Interviewer: What stands out on the surface this binder has to recognise?

Designer: A tryptophan that a binder can pack against, with two glutamates close by in sequence and a tyrosine elsewhere on the same site. It belongs to a cobalamin-binding protein from Sedimentisphaera, from a family known for holding forms of vitamin B12. Structures and binding effects here are all computed predictions, not measurements.

Interviewer: Here are the two starting sequences.
Target: MRSKINVGSKINGELTEYVDHLVQGHTSYCQNTVSELLSKGWGVLDIFENLFYPSMVVVGERWEKNELSVAQEHIATCITETLITGLYPKIIQEKRAFSGLKAIIACIENEHHQLGTKMISYLLELWGIQAIHLGADVPRTDLMILTKTEKPDFIMFSITIYSNMPIFIETAKQLYSISPESEIIAGGQAFYNMQSRLNLPRNAKIFKTLTNLKNYIDLRLEK
Starting binder: MFTDEEISEAKREYRELYREWKKYIKKYGLGDLTEEEYEESFRNDLRNNPDYYSHLRGLFRYF

Structure prediction before any mutation:
Amino acid sequence: MRSKINVGSKINGELTEYVDHLVQGHTSYCQNTVSELLSKGWGVLDIFENLFYPSMVVVGERWEKNELSVAQEHIATCITETLITGLYPKIIQEKRAFSGLKAIIACIENEHHQLGTKMISYLLELWGIQAIHLGADVPRTDLMILTKTEKPDFIMFSITIYSNMPIFIETAKQLYSISPESEIIAGGQAFYNMQSRLNLPRNAKIFKTLTNLKNYIDLRLEK
Amino acid sequence: MFTDEEISEAKREYRELYREWKKYIKKYGLGDLTEEEYEESFRNDLRNNPDYYSHLRGLFRYF
Repeated sequence: MRSKINVGSKINGELTEYVDHLVQGHTSYCQNTVSELLSKGWGVLDIFENLFYPSMVVVGERWEKNELSVAQEHIATCITETLITGLYPKIIQEKRAFSGLKAIIACIENEHHQLGTKMISYLLELWGIQAIHLGADVPRTDLMILTKTEKPDFIMFSITIYSNMPIFIETAKQLYSISPESEIIAGGQAFYNMQSRLNLPRNAKIFKTLTNLKNYIDLRLEK
Repeated sequence: MFTDEEISEAKREYRELYREWKKYIKKYGLGDLTEEEYEESFRNDLRNNPDYYSHLRGLFRYF
């Protein structure tokens, strides 16, 4: 309820104003918004799920409606990445003790949207999990080699493009065959309309929100 | 603004992408999306890859 409703009708005006500044390159305004929310008690997860993610959804919607240019979308993306990075000192200050667990985080082949994976990697560090972030468009063979070397507890993906689902499913099957003990975790905008079970290996789980991911990780760490 | 010829070509591209997608439904367990549900998922792709899909911006106004 809270994550979906934080951008309700009254909050939509604040999100709309934020996006207006975001696409205009007003970095200081956007930073001040983040700082204000932090001073009001928002955590990093709240900022990611209730400001950064919804703002980028709005940017995409406005682009489709011909209300902003591709250049403005790039401006918004670049500022948002800068603001994510600017939260890293807070992550270091507040992070839990190392849990002993390790995660690889990557964008699959043909997936170039790093904001989701960057946010996940920062949250994993906050939660005491070693995060190995590979970035965008990771070749499948390199992912398999690293998985065998690192033997991670988790392999995590943020899938933004729905048409990349076949690549994700094939990658998950290959990961299961070489490292069945690793949990495969995925989320992102591509799962928006998932109405049936994907043909995924049994070590794969899909989370539609960062809050649900956190709840799962908390349970996993209690074991 | 799209010309009539540009609209026709963009619609043809969309329909071909939809036909290719249907081949993957059973293979990957992608769900039996209605045409409307596929359209919404495709619009998500447009919105999140504007560099690649700029030639299809606004297409669904004509459907």
The tryptophan is the target's Trp63, the glutamates Glu61 and Glu64, the tyrosine Tyr162. The first variant combines three changes: Asp4Arg and Ser41Thr in the helices, and Arg57Pro in the C-terminal loop. Does it leave binding unchanged?

Designer: No, predicted binding goes down. In the starting design, Arg57 packs on the target's Trp63, Glu64 and Asn66 and hydrogen-bonds to Asn66, while Ser41 touches Tyr162 and hydrogen-bonds to Asn193. Asp4 has no steady contact. The variant's placement is too uncertain to read new contacts. Proline cannot replace arginine's polar contacts, which may contribute, but the three changes aren't separated.

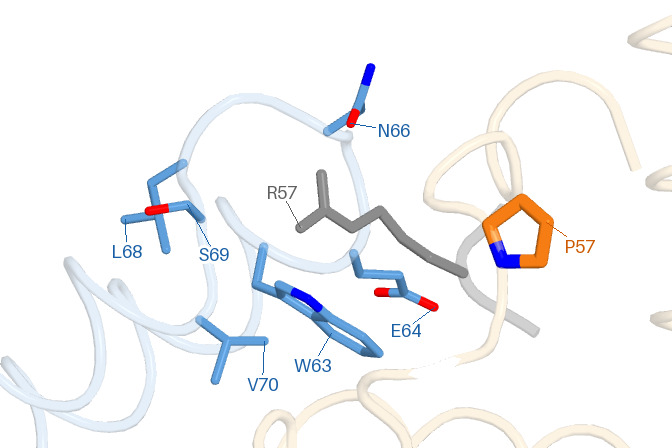
Arg57Pro, with the old side chain in gray, the new one in orange and target residues including Trp63, Glu64 and Asn66 in blue. Each close-up shows one of several predicted models, with close polar atoms joined by dashes; some don't hold up in repeat predictions, and the text doesn't count them.

Interviewer: Back to the starting design, then, with one change in helix 2: Asp45Glu. Would this variant bind the target weaker than the running best, or stronger?

Designer: Weaker, most likely, and by a large predicted margin. Asp45 packs on the target's Ile161 and Tyr162, and its side chain hydrogen-bonds to Ser163 and to the backbone of Tyr162 and Ser163. With glutamate, no reliable docking emerges. The charge is the same, so the extra length is the likely problem.

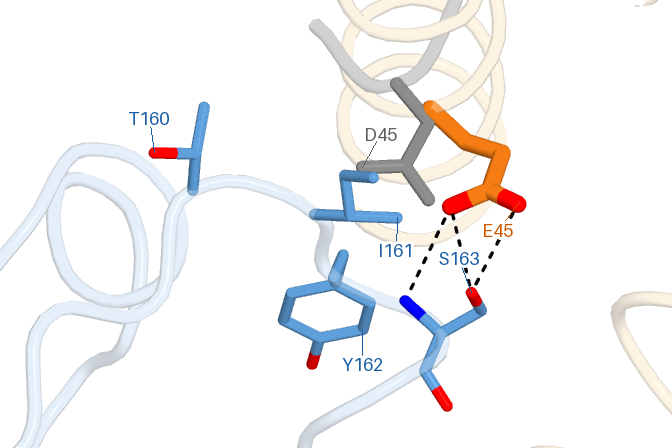
Asp45Glu beside the target's Thr160, Ile161, Tyr162 and Ser163.

Interviewer: Same starting point, one helical turn or so further on: Asn48Arg. Would swapping it in improve the hit?

Designer: No, a large setback is predicted. Asn48 packs on the target's Thr160, hydrogen-bonds to Gln189, and uses its backbone to hydrogen-bond to His113. Arginine leaves the predicted placement unsettled. A long, charged side chain probably doesn't suit a spot where a compact polar one makes these contacts.

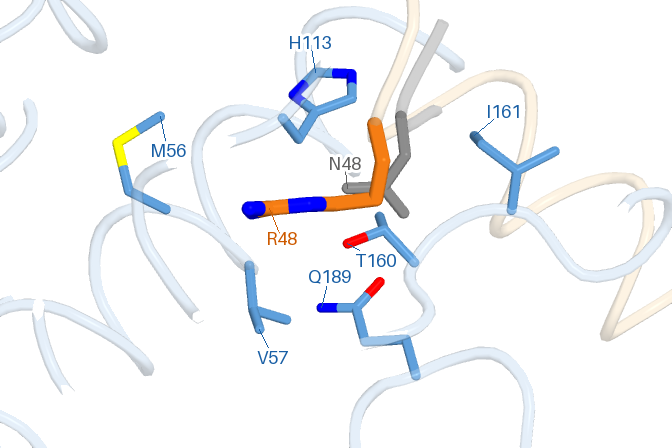
Asn48Arg near the target's His113, Thr160 and Gln189.

Interviewer: Now Ser41Gln, Asp45Glu and Asn48Ile together, again on the starting design. "This variant would impair recognition of the target." True?

Designer: True, recognition is predicted to be impaired. All three positions lie on helix 2 and hold polar contacts: Ser41 with Asn193, Asp45 with Tyr162 and Ser163, Asn48 with Gln189. The new pose is too doubtful to show what replaces them. Isoleucine cannot make asparagine's side-chain hydrogen bond, one plausible cost among three changes that can't be told apart here.

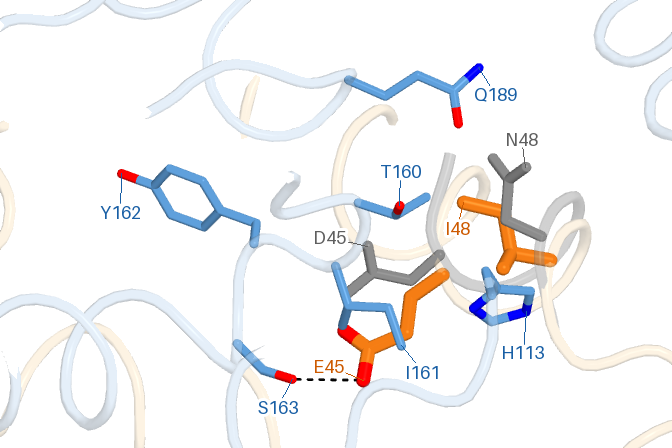
Asn48Ile and Asp45Glu facing the target's His113, Tyr162, Ser163 and Gln189.

Interviewer: The starting design still stands. Move to helix 1 and Tyr28Phe. How does this variant bind compared with the running best?

Designer: It is predicted to bind about as the reference does. Tyr28 packs on the target's Pro166, Ile169 and Glu170 and hydrogen-bonds to Glu170; Phe28 keeps only the Pro166 contact. Elsewhere, the binder's Trp21 loses its hydrogen bond to Tyr162, while Tyr24 and Ile25 gain packing around Tyr162 and Ser163. Those gains may offset the losses. The change isn't kept.

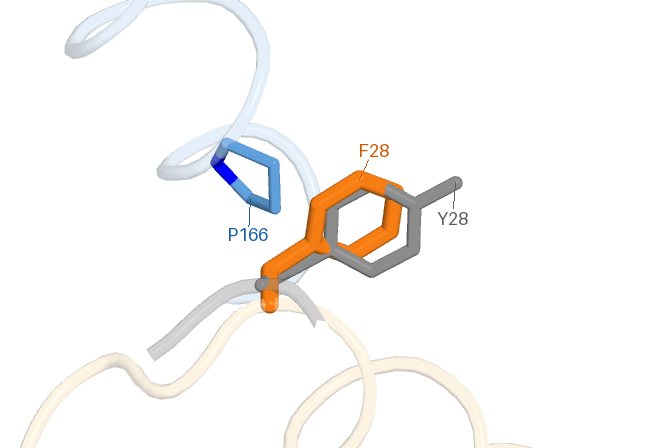
Tyr28Phe at the target's Pro166, with the old binder laid onto the new pose.

Interviewer: Position 57 again, this time alone: Arg57Gln. What verdict for binding?

Designer: Favourable; predicted binding goes up, and glutamine joins the running best. Arg57's hydrogen bond to the target's Asn66 gives way to hydrogen bonds with Trp63 and with the backbone of Trp63 and Leu68. Packing on Trp63 and Asn66 remains. A neutral, polar amide seems well matched to this stretch of exposed backbone.

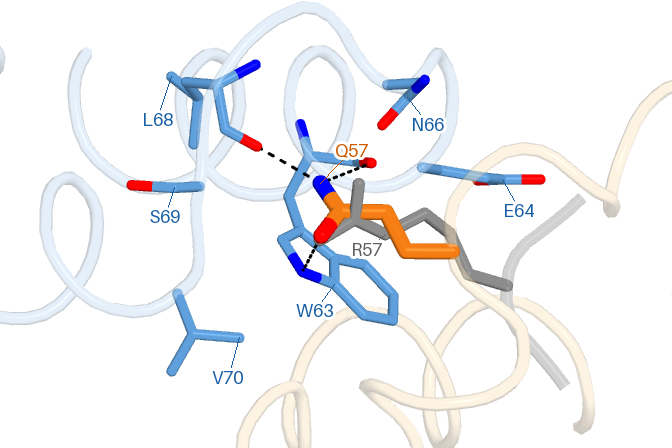
Arg57Gln near the target's Trp63, Asn66 and Leu68.

Interviewer: With Gln57 in place, take Arg47Tyr in helix 2 plus Asp51Tyr and Tyr53Phe in helix 3. Does that leave binding unchanged?

Designer: No, predicted binding goes down sharply. Arg47 packs on the target's Gly60, Glu61 and Glu64 and forms a salt bridge with Glu64; Tyr47 packs on Trp63 and Glu64 without that bridge. Tyr51 swaps a hydrogen bond to His74 for packing on Val70. Phe53, like Tyr53, only grazes Trp63. Losing the positive charge beside two glutamates is a likely cost, though the changes came together.

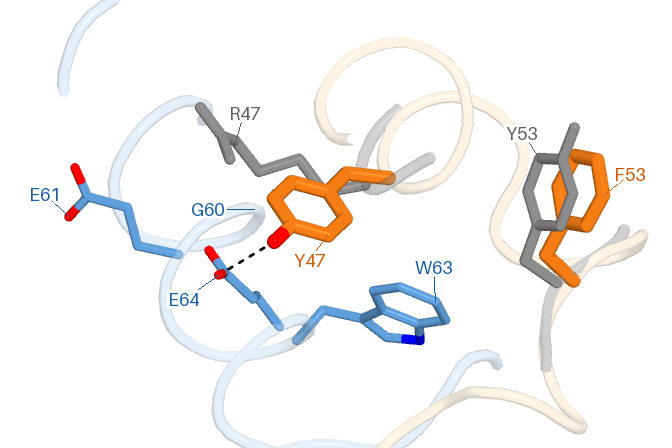
Arg47Tyr and Tyr53Phe around the target's Glu61, Trp63 and Glu64.

Interviewer: The Gln57 design remains the reference. Next come Glu40Thr, Asn48Ser and Pro50Val. Weaker than the running best, or stronger?

Designer: Probably neither; they are predicted to be roughly equal, so nothing is carried forward. Ser48 keeps the hydrogen bonds to the target's His113 and Gln189 but loses packing on Thr160. Val50 keeps Trp63 and Glu73 and adds Val70. Position 40 stays at the edge of Asn193. The modest side chains preserve most contacts, which fits a flat result.

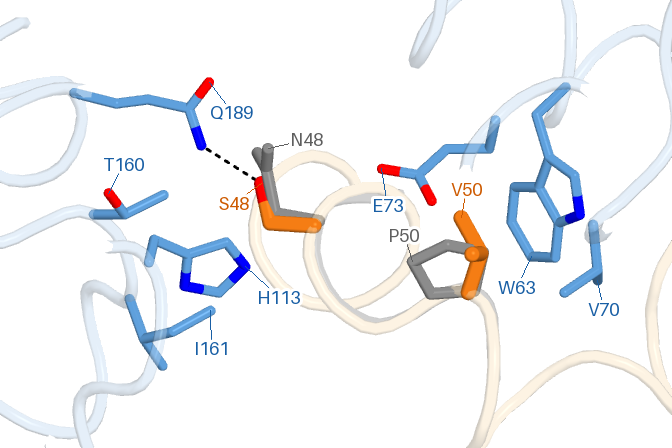
Asn48Ser and Pro50Val beside the target's Trp63, Glu73, His113 and Gln189.

Interviewer: Now a loop residue between helices 1 and 2: Asp32Asn. Would that swap improve the hit?

Designer: No, it's a lateral change by prediction, and the reference stays. Asp32 lies at the fringe of the target's Arg197, and Asn32 does little more at Ser196. Neighbouring Leu33 loses its packing on Met194. With so little contact at position 32, removing its charge probably matters little.

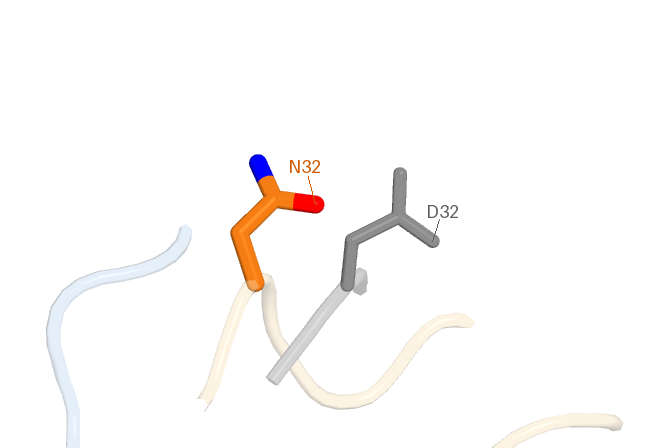
Asp32Asn in the binder's loop, where no target residue is close enough to be drawn.

Interviewer: Then Leu33Met, Leu46Ile and Asp51Ser. "They would impair recognition." True?

Designer: Not true; recognition is predicted to improve, and all three changes are kept. Met33 stays on the target's Tyr162 but leaves Met194. Ile46 packs on Trp63, which Leu46 hardly reached, and the binder's Tyr53 now packs there too. Ser51 retains the hydrogen bond to His74. Added hydrophobic contact with Trp63 may help, but no single change earns the credit.

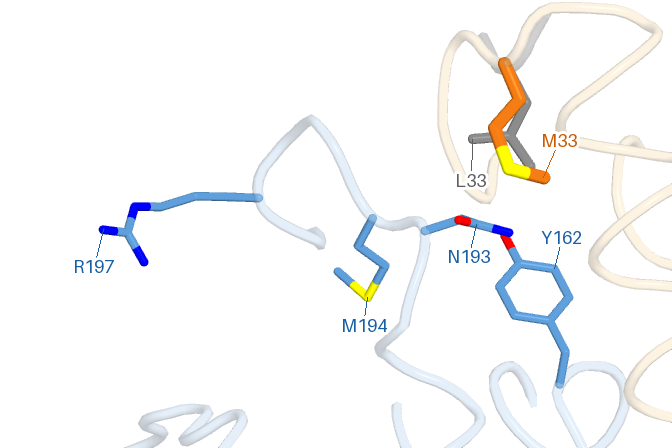
Leu33Met near the target's Tyr162, Asn193 and Met194.

Interviewer: On that new reference, consider Leu30Ala, Asp45Asn and Gln57Ser. How does this variant bind by comparison?

Designer: Far more weakly, according to the prediction. Leu30 packs on the target's Tyr162, Met165 and Pro166; Asp45 hydrogen-bonds at Tyr162 and Ser163; Gln57 does so at Trp63, Asn66 and Leu68. The variant finds no dependable placement. The replacements offer less bulk at 30, no charge at 45 and a shorter side chain at 57, any of which could hurt.

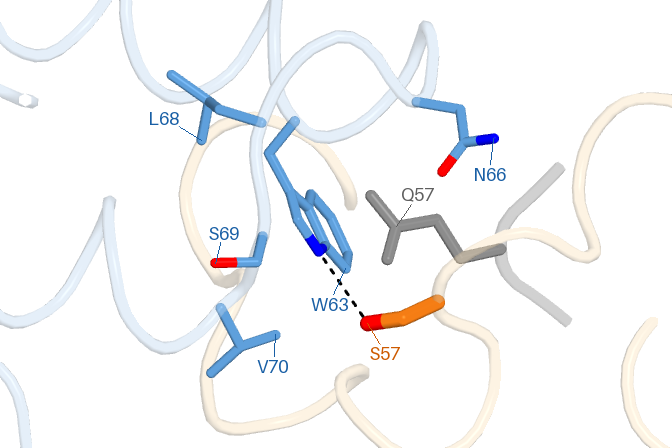
Gln57Ser beside the target's Trp63, Asn66 and Leu68.

Interviewer: Three changes along helix 2 now: Ser41His, Arg43Val and Arg47Glu. Your verdict?

Designer: Unfavourable; predicted binding drops a long way. Arg43 and Arg47 both form salt bridges with the target's Glu64, and Ser41 packs on Tyr162. The docking becomes too uncertain to list new contacts. Valine removes one positive charge and glutamate reverses another next to acidic residues, so repulsion is a reasonable inference, though the share of each change is unknown.

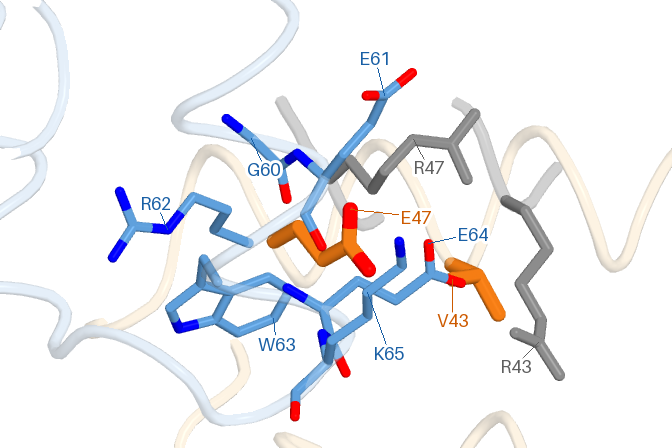
Arg47Glu and Arg43Val near the target's Glu61 and Glu64, with the variant laid onto the earlier design's pose.

Interviewer: The reference still carries Met33, Ile46, Ser51 and Gln57. Add Ile25Leu and Tyr28His in helix 1 and Pro50Thr in helix 3. Is binding unchanged?

Designer: No, predicted binding goes up, and all three are carried forward. Leu25 keeps the target's Tyr162 and exchanges Ser163 for Pro166. His28 still packs on Pro166. Thr50 holds Trp63 and Glu73 and adds a hydrogen bond to Glu73, while Leu30 loses Tyr162. Threonine's hydroxyl offers polarity that proline's side chain lacks, which may help; the trio isn't separated.

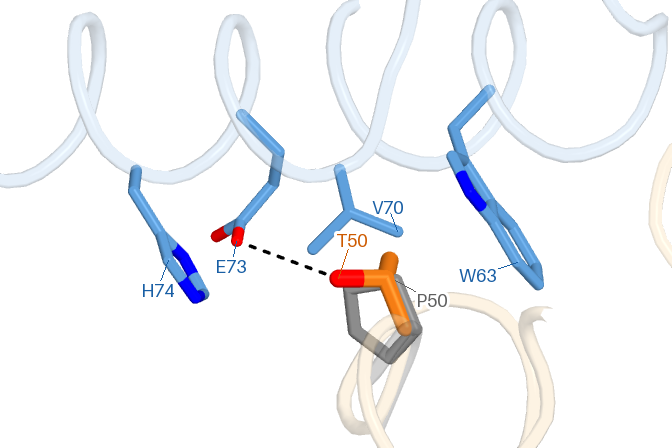
Pro50Thr beside the target's Trp63, Glu73 and His74.

Interviewer: Asp32Asn returns, now with Glu40Asp and Asn44Arg. Weaker than the running best, or stronger?

Designer: Stronger, most likely, by prediction; these three join the design. Asp40 gains a hydrogen bond to the target's Asn193, where Glu40 had only marginal contact. Arg44 gives up a hydrogen bond to Thr160's backbone and packs on Tyr192. The binder's Met33, Glu37 and Ser41 also gain contacts with Asn193. That fuller set of contacts may explain the gain, but not which change drives it.

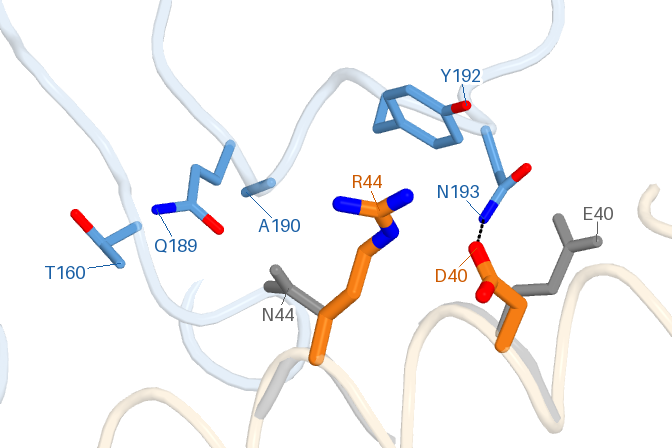
Asn44Arg and Glu40Asp near the target's Gln189, Tyr192 and Asn193.

Interviewer: From there, Glu37Ser, Arg47His and Gln57Val. Would this improve the hit?

Designer: No, it's a severe setback in the prediction. Ser37 loses contact with the target's Asn193 and Gln195. His47 hydrogen-bonds to Trp63 but lacks the salt bridge to Glu64, and Val57 keeps only packing on Trp63. Arg44 picks up a salt bridge with Glu64 as Arg43 loses its own; Asp40 and Ser41 lose Asn193. The likely cost is the loss of so many polar contacts together.

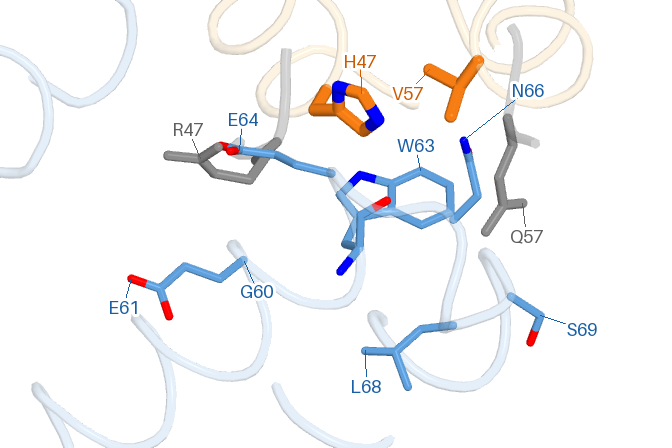
Arg47His and Gln57Val around the target's Glu61, Trp63, Glu64 and Asn66.

Interviewer: One change in helix 3: Ser51Glu. "It would impair recognition." True?

Designer: Not true; recognition is predicted to stay steady, and Ser51 is kept. Ser51 hydrogen-bonds to the target's His74, whereas Glu51 only skims Val70 and His74. Gln57 also loses its hydrogen bond to Trp63's side chain. These losses would suggest a decline, so the contacts don't explain the flat result.

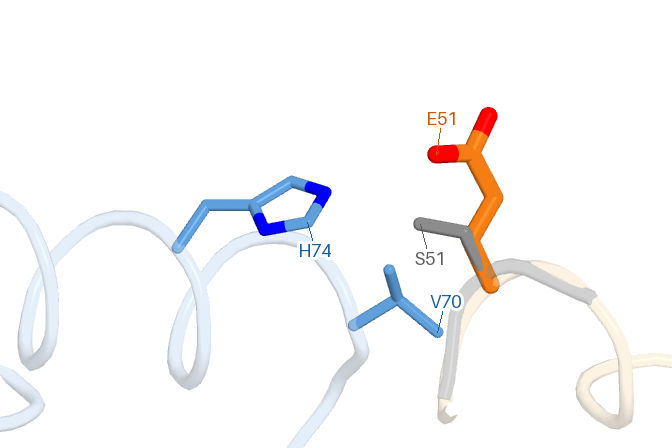
Ser51Glu near the target's Val70 and His74.

Interviewer: Where does that leave the best design?

Designer: With the variant that brought in Asn32, Asp40 and Arg44, on top of Leu25, His28, Met33, Ile46, Thr50, Ser51 and Gln57. It is predicted to bind far better than the starting design.
Final binder: MFTDEEISEAKREYRELYREWKKYLKKHGLGNMTEEEYEDSFRRDIRNNTSYYSHLQGLFRYF

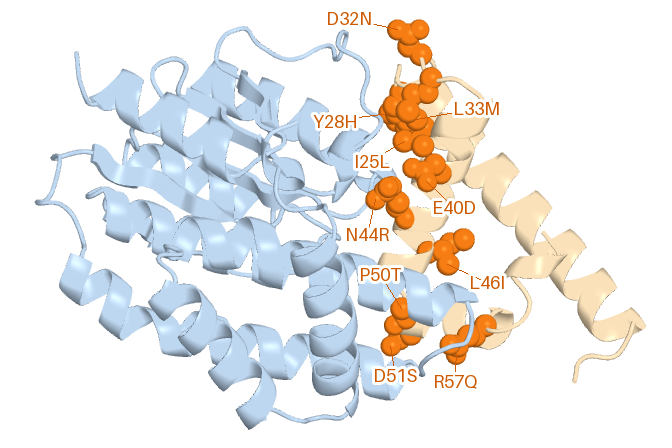
The whole final complex, with the target in pale blue, the binder in pale orange and the side chains that differ from the start as orange spheres.

Interviewer: So what does this target want from a binder?

Designer: The predictions favor keeping Asp45 exactly: glutamate alone costs a great deal, and asparagine appears only in a failing trio. At 48, they favor a compact polar residue. Asparagine serves well, serine is tolerated in a mixed variant, and arginine alone is strongly disfavored.

Near Glu61 and Glu64, keep arginine at 47 and probably at 43. Tyrosine, glutamate and histidine at 47 all appear in much weaker variants, though always with other changes. At 57, glutamine beats arginine in a direct comparison; proline, serine and valine appear only in losing combinations.

Around Tyr162 and Pro166, hydrophobic residues at 25, 30 and 33 fit the contacts, and so does isoleucine at 46 against Trp63. Threonine at 50 and aspartate at 40 come with gains, but shared ones. Positions 28, 32 and 51 look more forgiving: single changes there leave predicted binding level. Above all, avoid extra length at 45, bulk with charge at 48, and negative charge facing the target's glutamates.